# An antibody Fv against a fish S100 protein

The target is an S100/CaBP-9k-type calcium binding subdomain domain-containing protein from Actinopterygii.

Target sequence (residues cited without a prefix): MASPGRTELENAIVMLVTEFHDAAKTNTATMQSNEFKSLVSKQLSTLVKESDDQKIVAELMTKMKVKDQENITFGEFWVLVQLLATQVYSEKTEDCKCKLL

Starting Fv (heavy chain H: and light chain L:, each numbered sequentially): VH: QVQLVQSGAEVKKPGASVKVSCKAFGYDFVFSRFHWVRQAPGQGLEWVGWINLLLNRTRYAQKFQGRVTMTRDTSISTAYMELSRLRSDDTAVYYCARAPFERPDAMDSWGQGTMVTVSS VL: DIQMTQSPSSVSASVGDRVTIACQASQYISSYLNWYQQRPGKAPQLLIYKASSLQSGVPSRFSGSGSGTDFTLTINSLQPEDFATYYCQQGRSRPRTFGGGTKLEIK

In silico complex, binder last:
Amino acid sequence: MASPGRTELENAIVMLVTEFHDAAKTNTATMQSNEFKSLVSKQLSTLVKESDDQKIVAELMTKMKVKDQENITFGEFWVLVQLLATQVYSEKTEDCKCKLL
Amino acid sequence: QVQLVQSGAEVKKPGASVKVSCKAFGYDFVFSRFHWVRQAPGQGLEWVGWINLLLNRTRYAQKFQGRVTMTRDTSISTAYMELSRLRSDDTAVYYCARAPFERPDAMDSWGQGTMVTVSS
Amino acid sequence: DIQMTQSPSSVSASVGDRVTIACQASQYISSYLNWYQQRPGKAPQLLIYKASSLQSGVPSRFSGSGSGTDFTLTINSLQPEDFATYYCQQGRSRPRTFGGGTKLEIK
Repeated sequence: MASPGRTELENAIVMLVTEFHDAAKTNTATMQSNEFKSLVSKQLSTLVKESDDQKIVAELMTKMKVKDQENITFGEFWVLVQLLATQVYSEKTEDCKCKLL
Repeated sequence: QVQLVQSGAEVKKPGASVKVSCKAFGYDFVFSRFHWVRQAPGQGLEWVGWINLLLNRTRYAQKFQGRVTMTRDTSISTAYMELSRLRSDDTAVYYCARAPFERPDAMDSWGQGTMVTVSS
Repeated sequence: DIQMTQSPSSVSASVGDRVTIACQASQYISSYLNWYQQRPGKAPQLLIYKASSLQSGVPSRFSGSGSGTDFTLTINSLQPEDFATYYCQQGRSRPRTFGGGTKLEIK
């Protein structure tokens, strides 16, 4: 048995939470900034080019409005997820622009 | 406010290439779509393409496809446009222009422009 | 490609006049229409986005209207600094396209 019977969309949601939790090795509820940098460079490198660049990581944390770089919350991480998903969606729909007129 | 400063004027021969730079100050660089727009002397505005600075993804107008490359270097907050196999009708002022992700088609900040002259 | 047709190509008007510039798209673009001002020797500047939304810092005498294919820029009390060329631009599809421009001269 390869999977527990979740749908692909359900699996995608579970994976988002799991990746955050797995990156937060030092604290069960939050990531440290070095753990966040590692997550971006290892798991988001195809979406965020040059993702191991310290300047990009710093800009991401600023955009997420991280309050404490040693306690990055899931809610702050979700801002990044929303930003990336929105940009991927925007580029796909620009190619189509096939909404009913 | 957001400021875009472009590289200086260039004079090129037909067949050469040109690379124009656009350095950004005063905002988060990667959360933008950078457009490149050109204007031939005495003419209107022509869209060349854009780069999504976060995703590092590009889209070009069909007439430039295969001749233009748009890149960026986030460590120095700089975007680039390279146009190859230049011809005399590529003579124009080339602008970089920033659009925020919230309005990715509305260019709310413009560089001063870079004159590229292509002559034999 | 979506063609953007501006009219008139030029206009002369006096300080205090009301000026209207039209822009027509060859295809439906919803409200994905922006207006720019370009003063001589300068880069363009955004005036209006999404057909009718005024960009921050732009005087309230500028207004935009329209949807679909027909759009209008209005300047309600022309000032000397409004001498410029005005361009519409559609943001619906690639390539992004501009109108041919309307040159506004102050008498």

All structures and binding outcomes here are predictions, with no experimental measurements behind them.

## The first two heavy-chain loops and CDR-L3

The first mutant changes H:Leu55, which rests against Leu47 and Gln87, to Phe. We would expect binding to be stronger than the starting design's, and the substitution is kept. The ring retains both partners and adds Val88 and Glu91, while H:Leu54 leaves Leu83 and Leu84 for a backbone hydrogen bond with Lys49. Broader coverage of the target helix probably accounts for the gain.

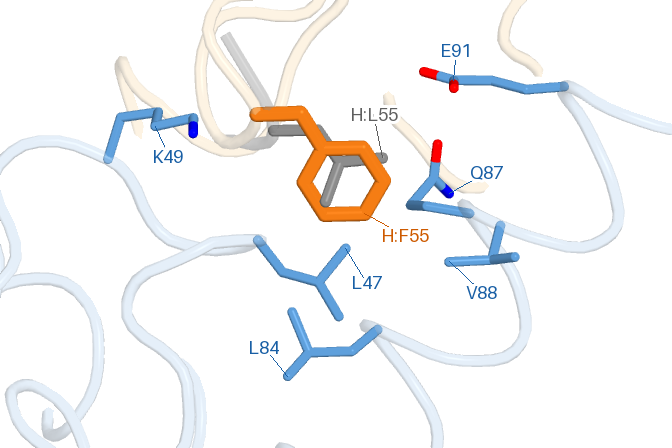
H:Leu55 (gray) to Phe (orange), with target residues including Leu47, Gln87, Val88 and Glu91 in blue. Here and below, any dashes link polar atoms that lie close in one sampled model; the text follows the consensus of the predictions, so the two can differ.

The next mutant pairs H:Val30 to Leu with L:Arg94 to Ser. The valine touches Glu59, and the arginine forms a salt bridge with Asp95. According to the prediction, it binds much like the best design so far, and it is set aside. The leucine adds Ile56 and the serine hydrogen-bonds to Glu94, so extra packing may offset the lost charge pair.

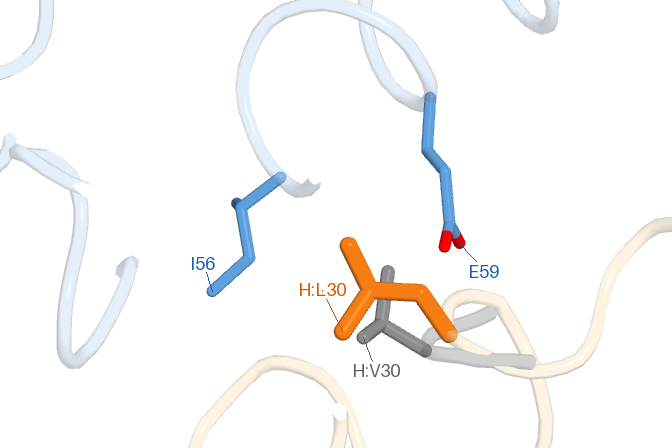
H:Val30 to Leu, beside Ile56 and Glu59.

Three substitutions come together: H:Leu54 to Met, H:Phe55 to Tyr and L:Arg94 to Lys. The leucine meets Val48 and Lys49, the phenylalanine spans Leu47 and the helix around Val88, and the arginine pairs with Asp95. Predicted affinity is far lower than that of the best design so far. No reliable bound structure emerges. Burying the tyrosine hydroxyl could be costly, but no substitution can be singled out.

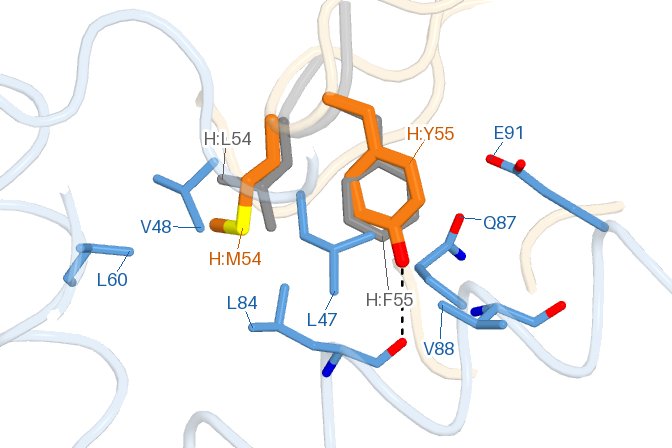
H:Phe55 to Tyr and H:Leu54 to Met, with Leu47, Val48, Gln87 and Val88.

H:Asp28 to Thr is combined with L:Arg92 to Thr. The aspartate grazes Glu59 and Lys63, while the arginine lies against Leu100 and hydrogen-bonds to the Cys98 backbone. This mutant is expected to bind about as well as the best design so far, which stands. Both threonines make only glancing contacts, suggesting that the original side chains contribute little.

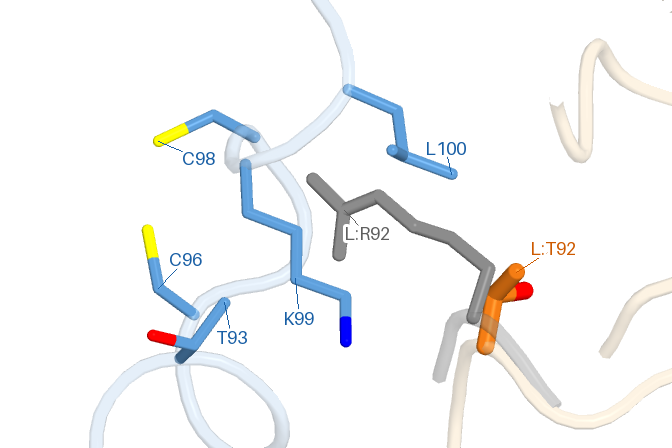
L:Arg92 to Thr, near Cys98, Lys99 and Leu100.

Another mutant changes H:Asp28 to Gly, near Glu59 and Lys63, and H:Phe55 to Leu, removing the ring from Leu47, Gln87, Val88 and Glu91. We would expect binding on par with the best design so far, and neither change is kept. H:Leu55 loses Glu91, while H:Leu54 returns to Leu83 and Leu84. The contacts do not explain why the ring's earlier advantage disappears here.

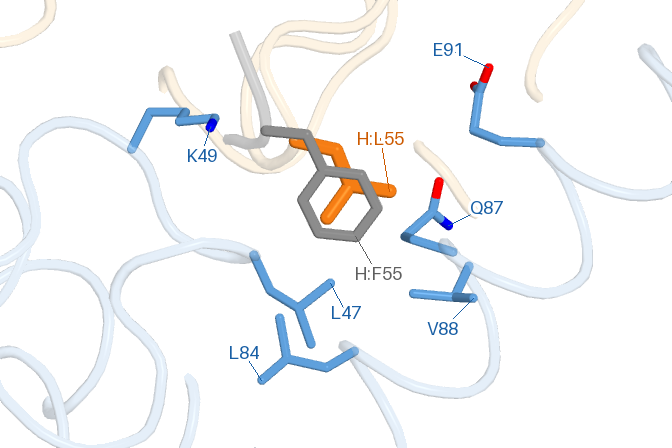
H:Phe55 to Leu, among Leu47, Gln87, Val88 and Glu91.

## Along the target's helices

Next come H:Phe31 to Tyr, H:Arg33 to Glu and L:Ser93 to Tyr. The phenylalanine sits among Glu59, Leu60, Lys63 and Leu83. The arginine bonds to Ser90 and pairs with Glu94, which the serine only brushes. According to the prediction, this mutant binds far worse than the best design so far. Its placement is uncertain. A carboxylate facing Glu94 and a hydroxyl among leucines are both plausible, unseparated causes.

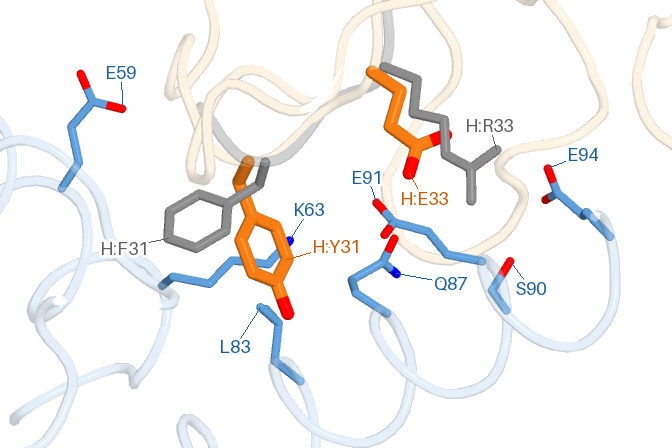
H:Phe31 to Tyr and H:Arg33 to Glu, laid onto the earlier design's pose, with Lys63, Leu83, Ser90 and Glu94.

H:Val30 to Leu and H:Phe55 to Leu now accompany H:Phe101 to Tyr. The first two sites contact Glu59 and the Leu47/Val88 patch respectively, and H:Phe101 lies against Leu83 and Gln87. Computed affinity falls far below that of the best design so far, and no dependable complex is modelled. Both leucines are tolerated in other mutants, so suspicion falls on a hydroxyl near Leu83, although the combination could be responsible.

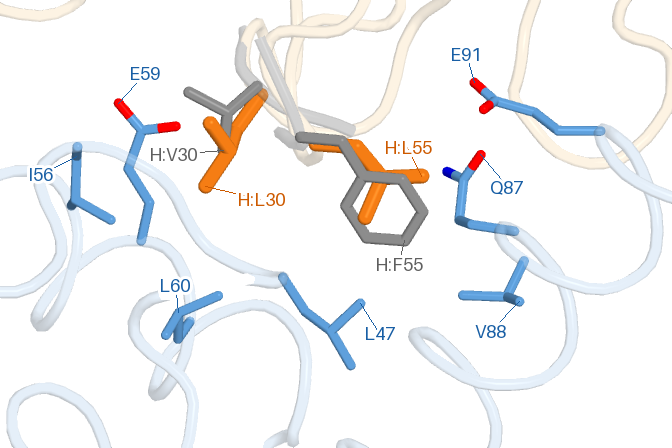
H:Phe55 to Leu and H:Val30 to Leu, with Leu47, Ile56, Glu59 and Gln87.

H:Val30, which touches Glu59, is then changed to Leu alone. This mutant is predicted to bind more avidly than the best design so far, and replaces it. The leucine still lies against Glu59, while hydrogen bonds to Glu59 and Lys55 are lost. A longer side chain may fit the helix surface better, but the contacts offer no clear explanation.

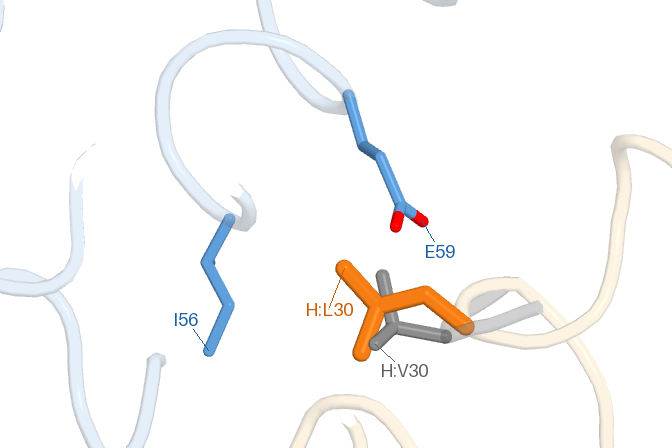
H:Val30 to Leu, with Ile56 and Glu59.

## Around Glu94 and the leucine-rich patch

L:Ser30, which has no consistent target contact, becomes Met. We would expect binding to match the best design so far, so serine stays. The methionine also finds no lasting partner, which suggests that this position lies outside the binding surface.

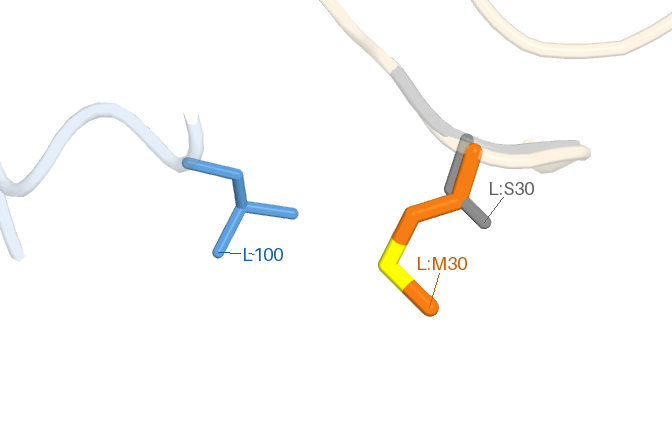
L:Ser30 to Met, shown with Leu100.

The following mutant carries H:Asp105 to Thr, L:Tyr32 to Asp and L:Arg96 to Tyr. Only the arginine has a steady contact, a salt bridge with Glu94. According to the prediction, binding is about level with the best design so far, and nothing is carried forward. L:Tyr96 hydrogen-bonds to Glu94, perhaps standing in for the bridge, while the other two sites remain unengaged.

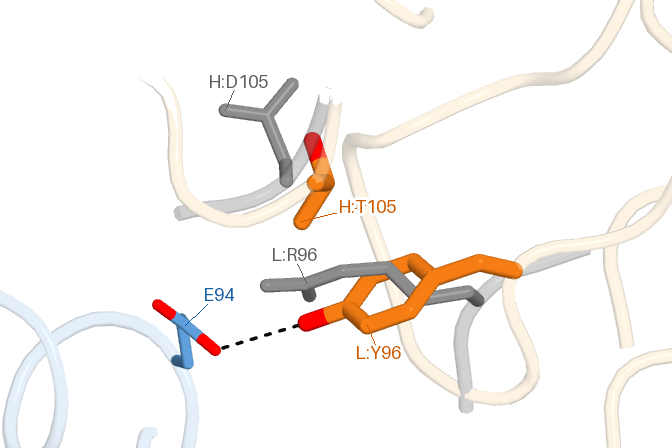
L:Arg96 to Tyr and H:Asp105 to Thr, around Glu94.

H:Leu54, resting on Val48, becomes Phe, and the unengaged H:Asp105 becomes His. Predicted affinity is higher than that of the best design so far, and both substitutions are kept. The phenylalanine settles among Leu44, Leu47 and Leu84, and the histidine meets Glu94. Greater hydrophobic burial, removal of a negative charge near Glu94, or both could be responsible.

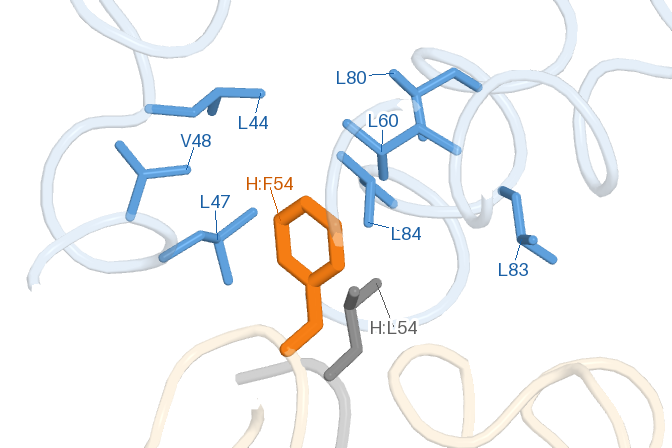
H:Leu54 to Phe, with Leu44, Leu47, Val48 and Leu84.

Three positions then revert: H:Leu30 to Val, H:Phe55 to Leu and H:His105 to Asp. At this stage the leucine touches Leu47, Ile56 and Glu59, the phenylalanine Leu84 and Val88, and the histidine Glu94. The mutant is expected to bind far less avidly than the best design so far. The Fv shifts, H:Val30 scarcely reaches the target, H:Leu55 moves to Gln87 and Glu91, and H:Asp105 lies close to Glu94. Poorer packing and charge repulsion may act together.

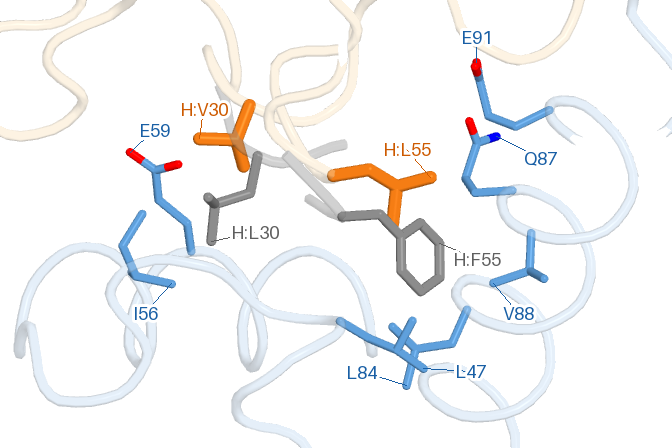
H:Phe55 to Leu and H:Leu30 to Val, with Ile56, Glu59, Leu84 and Val88.

H:Phe54 to Leu is combined with L:Ser93 to Tyr and L:Arg94 to Asn. The ring contacts Leu44, Leu47 and Leu84, the serine skims Glu94, and the arginine pairs with Asp95. We would expect stronger binding than the best design so far, and all three are adopted. H:Leu54 regains Val48 and its backbone bond to Lys49, L:Tyr93 covers Glu94, Cys96 and Lys97, and L:Asn94 hydrogen-bonds to Asp95. The tyrosine's added surface is a plausible contributor, though its effect is not isolated.

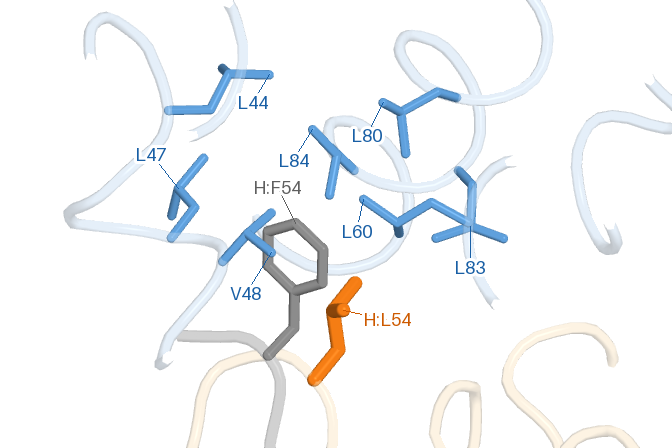
H:Phe54 to Leu, with Leu44, Leu47, Val48 and Leu84.

## Contacts at Lys49, Glu91 and Asp95

H:Asn56, lying against Lys49, becomes Leu, and H:Arg57, salt-bridged to Glu91, becomes Thr. According to the prediction, this mutant binds better than the best design so far, and it takes that place. The leucine keeps the Lys49 contact, the threonine hydrogen-bonds to Glu91, and the H:Phe55 backbone gains a bond to Lys49. Leucine may suit the lysine's aliphatic stem, and threonine may lose less mobility on binding than arginine.

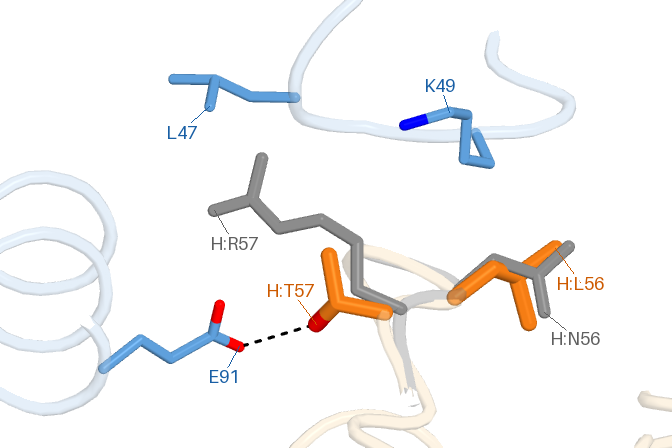
H:Arg57 to Thr and H:Asn56 to Leu, with Leu47, Lys49 and Glu91.

L:Asn94, which bonds to Asp95 and the Glu94 backbone, becomes Gln. Predicted affinity is similar to that of the best design so far, so asparagine stays. The backbone bond persists while the longer amide switches from Asp95 to Glu94, apparently an even exchange.

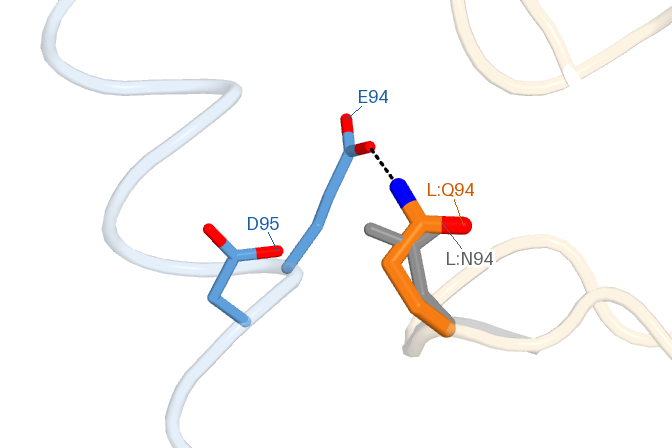
L:Asn94 to Gln, beside Glu94 and Asp95.

## The interface as a whole

The best design overall is predicted to bind far more strongly than the start. It carries H:Val30 to Leu, H:Leu55 to Phe, H:Asn56 to Leu, H:Arg57 to Thr, H:Asp105 to His, L:Ser93 to Tyr and L:Arg94 to Asn.

Its sequence is: VH: QVQLVQSGAEVKKPGASVKVSCKAFGYDFLFSRFHWVRQAPGQGLEWVGWINLLFLTTRYAQKFQGRVTMTRDTSISTAYMELSRLRSDDTAVYYCARAPFERPHAMDSWGQGTMVTVSS VL: DIQMTQSPSSVSASVGDRVTIACQASQYISSYLNWYQQRPGKAPQLLIYKASSLQSGVPSRFSGSGSGTDFTLTINSLQPEDFATYYCQQGRYNPRTFGGGTKLEIK

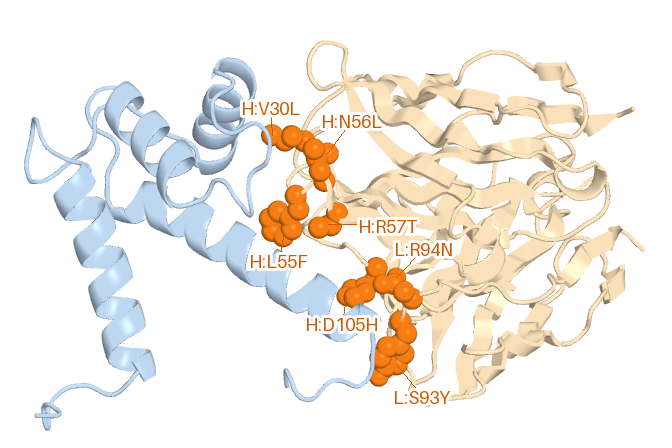
The final complex, with the target pale blue, the binder pale orange and side chains that differ from the start as orange spheres.

The predictions favor a nonpolar heavy-chain center: H:Phe55 over Leu47 and Val88, H:Leu30 against Ile56 and Glu59, and H:Phe31 and H:Phe101 beside Leu83. Only the first two are supported by single substitutions. Leu and Phe both serve at H:54.

Along the acidic stretch from Glu91 to Asp95, they favor positive or hydrogen-bonding partners, including H:Arg33, H:Thr57 and L:Asn94, with H:His105 and L:Tyr93 adding packing. Not every salt bridge appears necessary, since arginine is replaceable at H:57, L:94 and L:96 in the combinations tried.

The predictions disfavor acidic side chains facing Glu94, and tyrosine in place of the three central phenylalanines, though both cautions rest on mutants with several substitutions.